The starting design is a nanobody modelled against a sigma factor from Paracoccus sp. CPCC 101403.

Target: MDESVLACVPGLLKHARGFQLDEERAEDLVATTLTWAIDHVDQFDPRFGIENWLVFITDMLACEVLGKPTPAP

Starting nanobody: QVQLQESGGGLEQAGDSLRLSCAASGLTVSDNSMGWFRQAPGKEREFVAYILYGTDRGYYTNSVKGRFTISRDNAKNTVYLQMNSLKPEDTAVYYCARNYDGARMFNEEGYDYWGQGTQVTVSS

A model of the two together, with the target as the first chain:
Amino acid sequence: MDESVLACVPGLLKHARGFQLDEERAEDLVATTLTWAIDHVDQFDPRFGIENWLVFITDMLACEVLGKPTPAP
Amino acid sequence: QVQLQESGGGLEQAGDSLRLSCAASGLTVSDNSMGWFRQAPGKEREFVAYILYGTDRGYYTNSVKGRFTISRDNAKNTVYLQMNSLKPEDTAVYYCARNYDGARMFNEEGYDYWGQGTQVTVSS
């Protein structure tokens, strides 16, 4: 589990930078994503995939906490 | 009062495409996260797809990723599920629903308004 999550971090950072955040704030968003995921691991559905779930959490937090829309691909 | 009404279900052959519609009244689809669930005979209702409020980004269970697309038309206040490359395993009643709790996006208890469902049947 932890190794699978760590493998997602470079992709999550790239994704977080898409919210037009400086590097420190992008790193903070990813850290918050990981903390949130740990706190809600009982809600995770493996049929969704761990990377996809972490991307969703990142998007949700950016929209709800930071007031930013999900960036265009 | 909130109403969600699904339409567009039908009998299809494997490999066909079908678009489901979820017309909403009493809520604004652009202001709400919305999901699609499905229930096959003898199975529990399962998560299919989700669109996050304020975005056009869709999220999908692995079995439909790459084949299904969730979207919305804000002018028509309608959420869609475009289903391509249908398989017999996709046979189910499809429900749209409003999500009020993002932590429970996969769980039907995270949704407070539901449509009546529309049947999709895919023959081999």

Numbering is sequential along each chain, with no antibody scheme. All structures and binding effects here are computed, and none has been measured.

The nanobody's CDR2 lies along the target's helix from F56 to E64 and reaches T70. CDR3 covers the target's aromatic W36, F44, F48, W53 and F56, while the framework holds the target's R47 through a salt bridge and hydrogen bonds. Each trial edits the incumbent, the best nanobody so far.

## Trial 1

The edits are Y53F, G102L, A103S and F106K. Y53 touches the target's E64, G102 grazes its M60, A103 meets its W36, and F106 nestles among its F44, D45, F48 and W53. Predicted binding is much weaker. K106 hydrogen-bonds to the target's Q43 backbone but loses its F44 and W53. A charge in this aromatic pocket is a plausible cause, though untested alone.

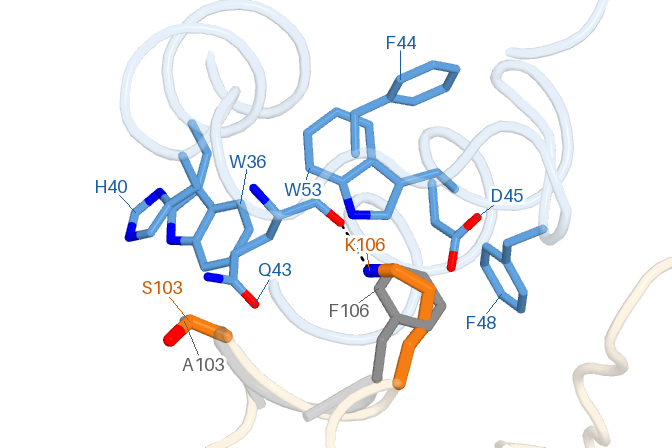
F106K and A103S near the target's W36, F48 and W53, with old side chains gray, new ones orange and target residues blue. Here and below, any dashes link polar atoms that lie close in one sampled model; the discussion ignores those that don't recur across predictions.

## Trial 2

L52K, G54A, R57Y and N107Y come together. L52 rests on the target's D59 and M60, and R57 forms a salt bridge with that aspartate; the other two make only glancing contact. The variant is predicted to bind far worse. It has no reliable pose, so losing the leucine's packing and the salt bridge is only a possible explanation.

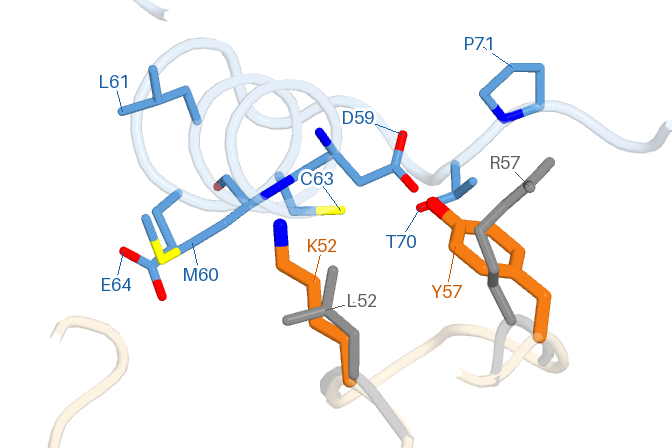
R57Y and L52K, overlaid on the earlier pose, near the target's D59, M60 and T70.

## Trial 3

This trial combines Y53R, Y59I, A103L and F106Y. Y59 lies against the target's F48 and F56 and hydrogen-bonds to its D59; the others touch the target's E64, W36 and aromatic pocket, respectively. Predicted binding is greatly reduced. With the placement uncertain, no single edit can be blamed.

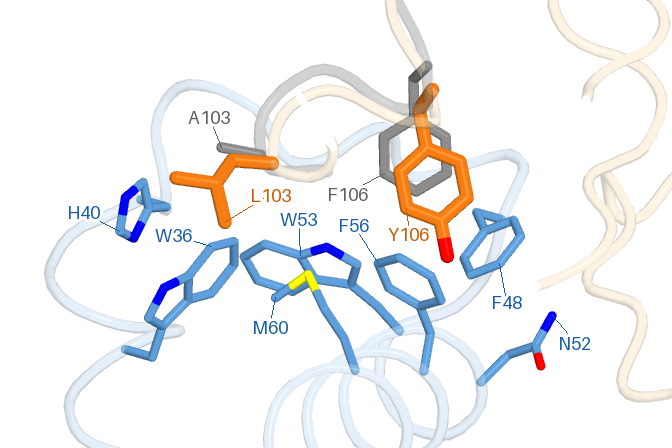
F106Y and A103L, overlaid on the earlier pose, near the target's W36, F48 and W53.

## Trial 4

Next come L52Q, Y59R, R104H and M105I. L52 contacts the target's D59 and M60, R104 brushes its Q43, and Y59 and M105 share its F48 and F56. The set is predicted to be very harmful. No dependable pose emerges, but polar replacements at nanobody positions 52 and 59 may suit this oily surface poorly.

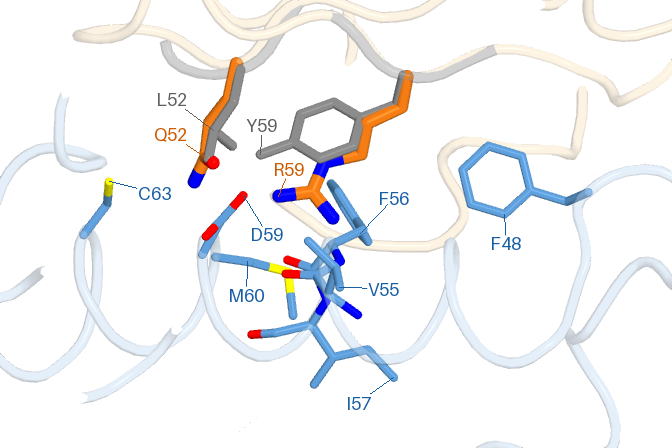
Y59R and L52Q, overlaid on the earlier pose, near the target's F48, F56 and D59.

## Trial 5

T55I, R57N, M105F and N107L alter both loops. T55 and R57 touch the target's T70, R57 also pairs with its D59, M105 covers its F48 and F56, and N107 skims its Q43. Predicted binding is far weaker. The pose is doubtful; a rigid ring may fit less well than the nanobody's flexible methionine.

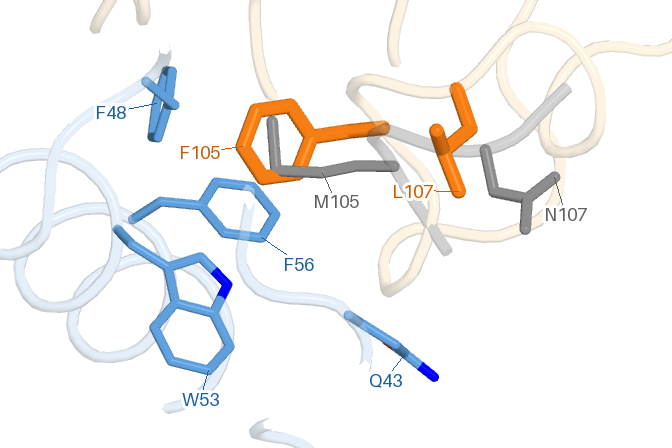
M105F and N107L near the target's Q43, F48 and F56.

## Trial 6

G102A adds a methyl group where CDR3 hardly reaches the target's W36, F56 and M60. Predicted binding is improved, and this variant becomes the incumbent. A102 touches the same residues just as lightly, so contacts do not explain the gain. Alanine may steady the loop by restricting its backbone.

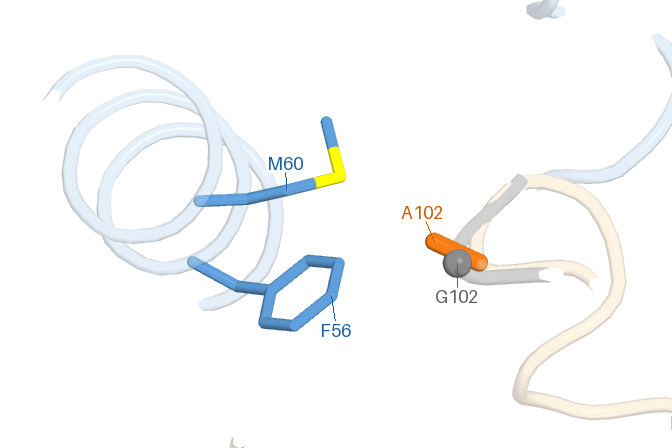
G102A beside the target's F56 and M60.

## Trial 7

The edits are L52D, R57P, Y59H and A103S. In the new incumbent, L52 and Y59 meet the target's D59, R57 hydrogen-bonds to its P71 backbone, and A103 touches its W36 and H40. This nanobody is predicted to bind much worse. Its placement is unresolved, though an aspartate introduced beside the target's D59 could be repelled.

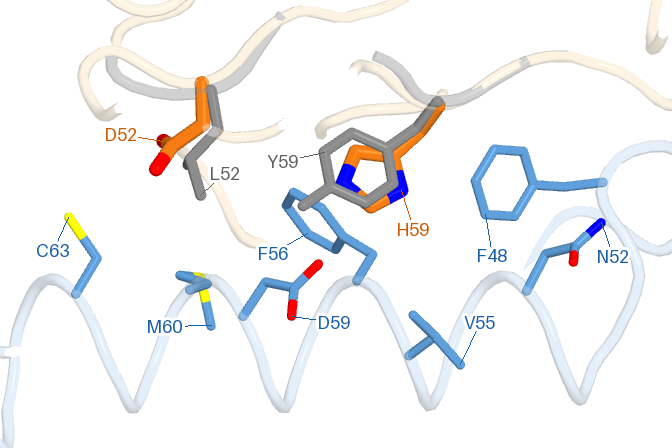
Y59H and L52D, overlaid on the earlier pose, near the target's F56, D59 and M60.

## Trial 8

Y59S replaces the tyrosine that spans the target's F48, F56 and D59. On its own, it is predicted to be very harmful. Serine touches only the target's F48, and the hydrogen bond disappears. Tyrosine's ring probably does double duty, covering hydrophobic surface while carrying a hydroxyl far enough to reach the aspartate.

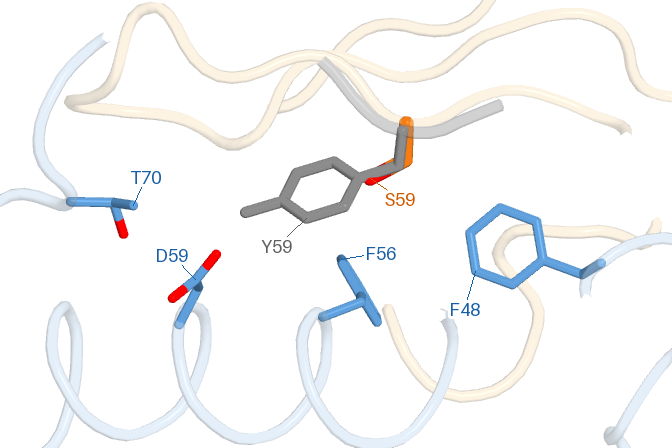
Y59S with the target's F48, F56 and D59.

## Trial 9

Y50H, L52M, Y59G and F106V are made together. Y50 leans on the target's F56, L52 on its D59, Y59 on both, and F106 fills its aromatic pocket. Predicted binding is sharply reduced. There is no trustworthy pose, but trial 8 suggests that removing the nanobody's Y59 ring could suffice.

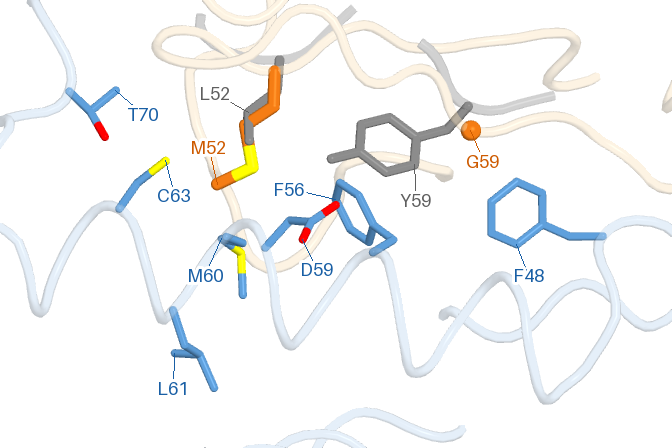
L52M and Y59G near the target's F56, D59 and M60.

## Trial 10

A103T enlarges a residue lying against the target's W36 and H40. Predicted binding is weaker. Threonine keeps both neighbours, while the nanobody's N62 loses a hydrogen bond to the target's R47 backbone. The branched side chain may nudge the nanobody out of position.

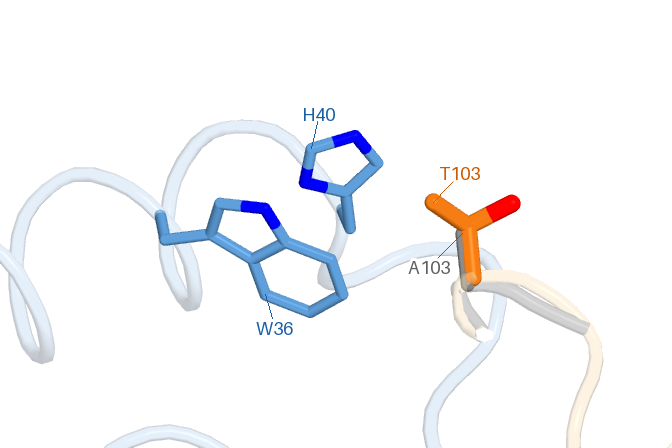
A103T beside the target's W36 and H40.

## Trial 11

Here Y53W, R57T, Y59S and A102G are combined. The old residues contact the target's E64, its P71 backbone, its F48, F56 and D59, and, faintly, its M60, respectively. The combination is predicted to bind far worse. Although the pose is uncertain, the result fits earlier trials: it repeats Y59S and undoes G102A.

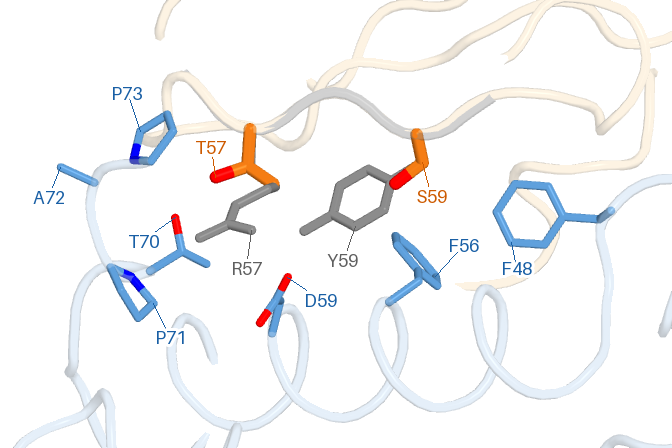
Y59S and R57T, overlaid on the earlier pose, near the target's F56, D59 and P71.

## Trial 12

Y53F removes the hydroxyl from a ring resting on the target's E64. The edit is predicted to be harmless but brings no gain, so the incumbent stays. Phenylalanine makes the same contact, suggesting that the hydroxyl contributes little.

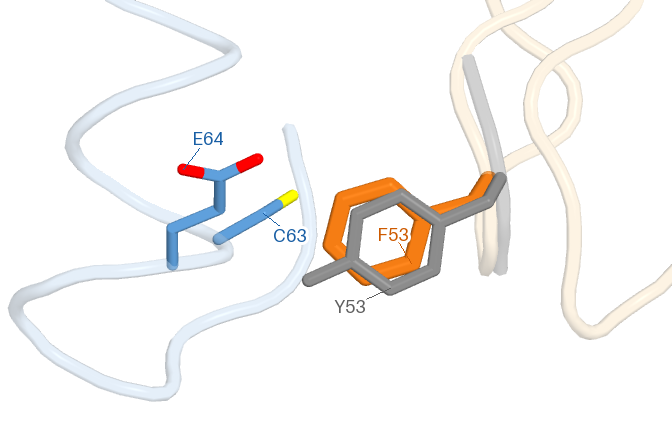
Y53F beside the target's C63 and E64.

## Trial 13

Y53R, T55G, D56N and R57K all fall in CDR2. Y53 touches the target's E64, T55 its T70 and R57 its P71 backbone, while D56 has no lasting partner. Predicted binding is stronger, and all four edits carry forward.

R53 now forms a salt bridge with the target's E64, and K57 with its D59. N56 meets the target's P73, G55 only grazes its T70, and L52 gains its F56. A more positive loop probably complements this acidic helix, though no edit is isolated. Y53R also appeared in trial 3, so its company evidently matters.

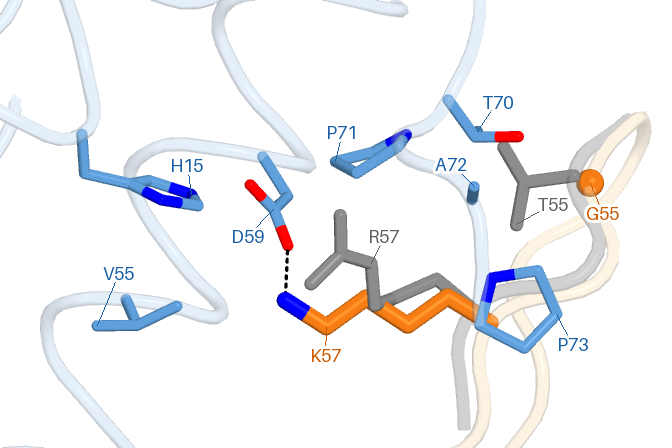
R57K and T55G near the target's D59, T70 and P71.

## Trial 14

G54N adds a side chain where the nanobody scarcely touches the target's T70. Predicted binding is essentially unchanged, and the edit is not kept. N54 remains peripheral, which may explain its small effect. Elsewhere, the nanobody's N107 gains a hydrogen bond to the target's Q43 without evident benefit.

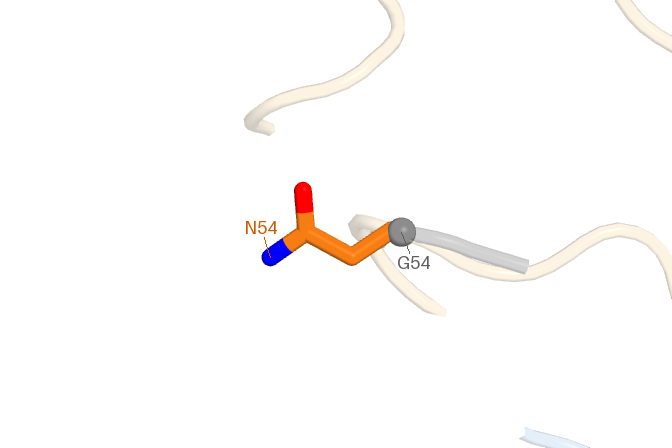
G54N, with no target residue near enough to draw.

## Trial 15

A103I puts a larger hydrophobic group in place of the alanine against the target's W36 and H40. Predicted binding is greatly reduced. Isoleucine keeps those contacts and also reaches the target's Q43. Together with A103T, this suggests a tight space where branched side chains crowd the interface.

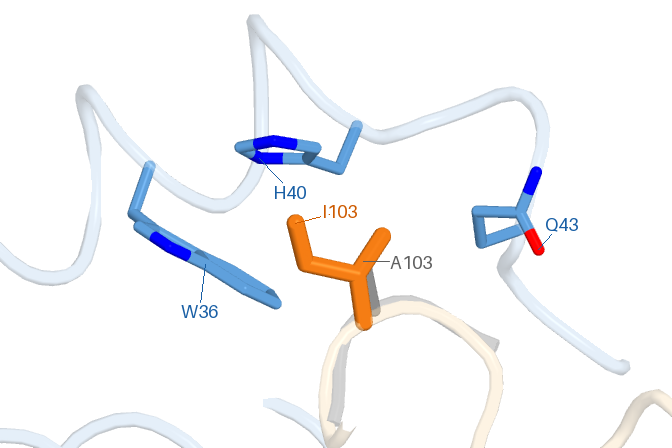
A103I with the target's W36, H40 and Q43.

## Trial 16

F106Y adds a hydroxyl to the ring enclosed by the target's F44, D45, F48 and W53. It is predicted to be very harmful. Yet tyrosine retains that packing and hydrogen-bonds to the target's backbone at Q43, F44 and D45. The contacts do not explain the loss; stripping water from the hydroxyl or straining the fit may cost more than those bonds repay.

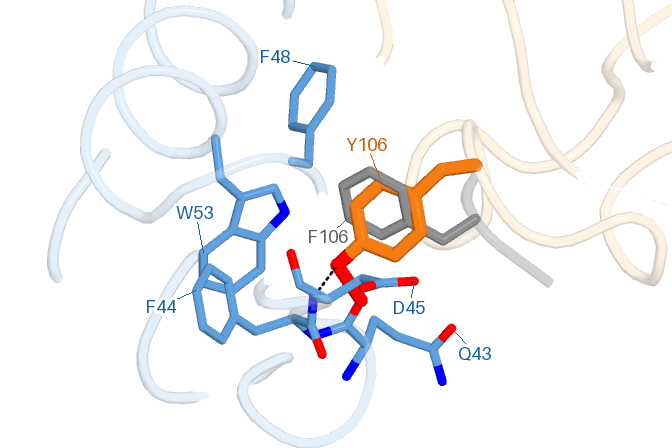
F106Y among the target's Q43, F44, D45, F48 and W53.

## Trial 17

The edits are L52M, G54Y, A102M and F106M. L52 lies on the target's F56, D59 and M60, and F106 occupies its aromatic pocket. G54 and A102 lightly touch the target's T70 and its W36, F56 and M60, respectively. The variant is predicted to bind better and becomes the incumbent.

M52 and M106 keep their predecessors' partners, while M102 settles against the target's F56, M60 and E64. Y54's backbone hydrogen-bonds to the target's T70, and R104 and N107 engage its Q43, although A103 loses its H40. Flexible methionines may mould to these surfaces, but the credit belongs to the set.

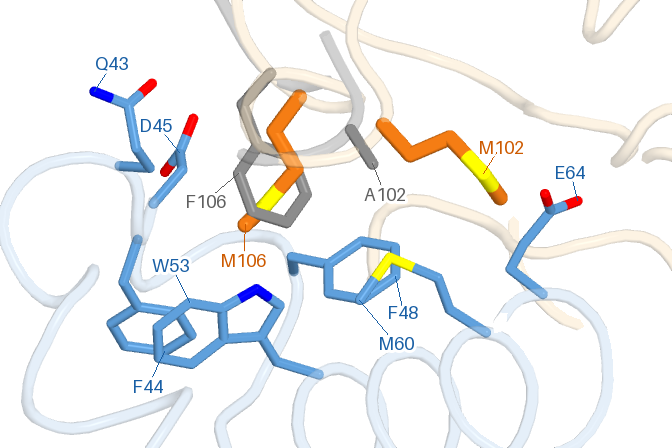
F106M and A102M near the target's F48, W53, M60 and E64.

## Trial 18

Y50F, G55N, M105Q and N107Q are tried together. Y50 touches the target's F56, G55 skims its T70, M105 covers its F48 and F56, and N107 hydrogen-bonds to its Q43. Predicted binding is much weaker. Q105 loses the target's F48, Q107 loses the hydrogen bonds, and CDR2 gives up contacts with the target's T70, P71 and P73. Any of these losses could contribute.

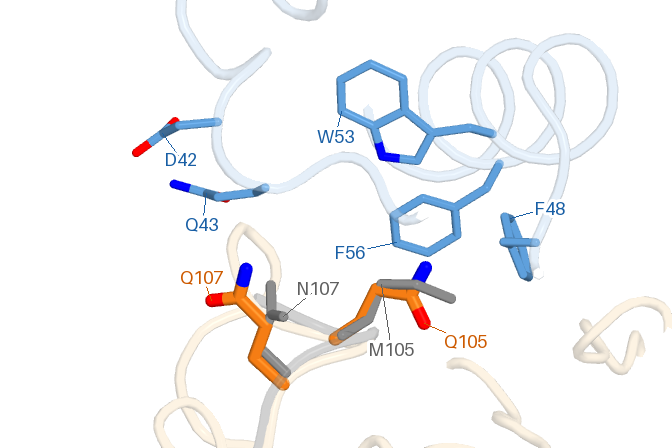
M105Q and N107Q near the target's Q43, F48 and F56.

## What the predictions favor

The best design comes from trial 17. It has a confidently modelled interface and is predicted to bind far better than the start, carrying L52M, Y53R, G54Y, T55G, D56N, R57K, G102M and F106M.

Final nanobody: QVQLQESGGGLEQAGDSLRLSCAASGLTVSDNSMGWFRQAPGKEREFVAYIMRYGNKGYYTNSVKGRFTISRDNAKNTVYLQMNSLKPEDTAVYYCARNYDMARMMNEEGYDYWGQGTQVTVSS

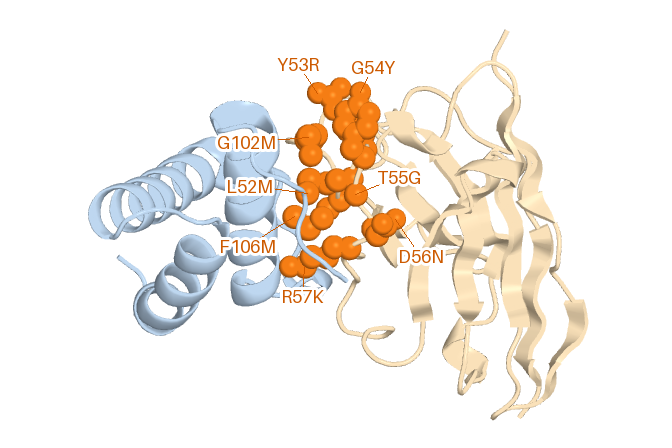
The final complex, with the target pale blue, the nanobody pale orange and changed side chains as orange spheres.

The predictions favor hydrophobic cover over the target's F48, W53, F56 and M60, with positive charges facing its D59 and E64. On the nanobody, single edits give the clearest guidance: keep tyrosine at 59, alanine at 103, and a nonpolar residue at 106, where phenylalanine or methionine fits. Alanine is preferred to glycine at 102.

Evidence from combined edits supports methionine at nanobody positions 52, 102 and 105, R53 and K57 for salt bridges, and N107 for hydrogen bonds to the target's Q43. The framework's grip on the target's R47 persists but was never edited.

The changes to avoid in the nanobody are shrinking Y59, branching at 103, and polar groups at 106, even when they add hydrogen bonds.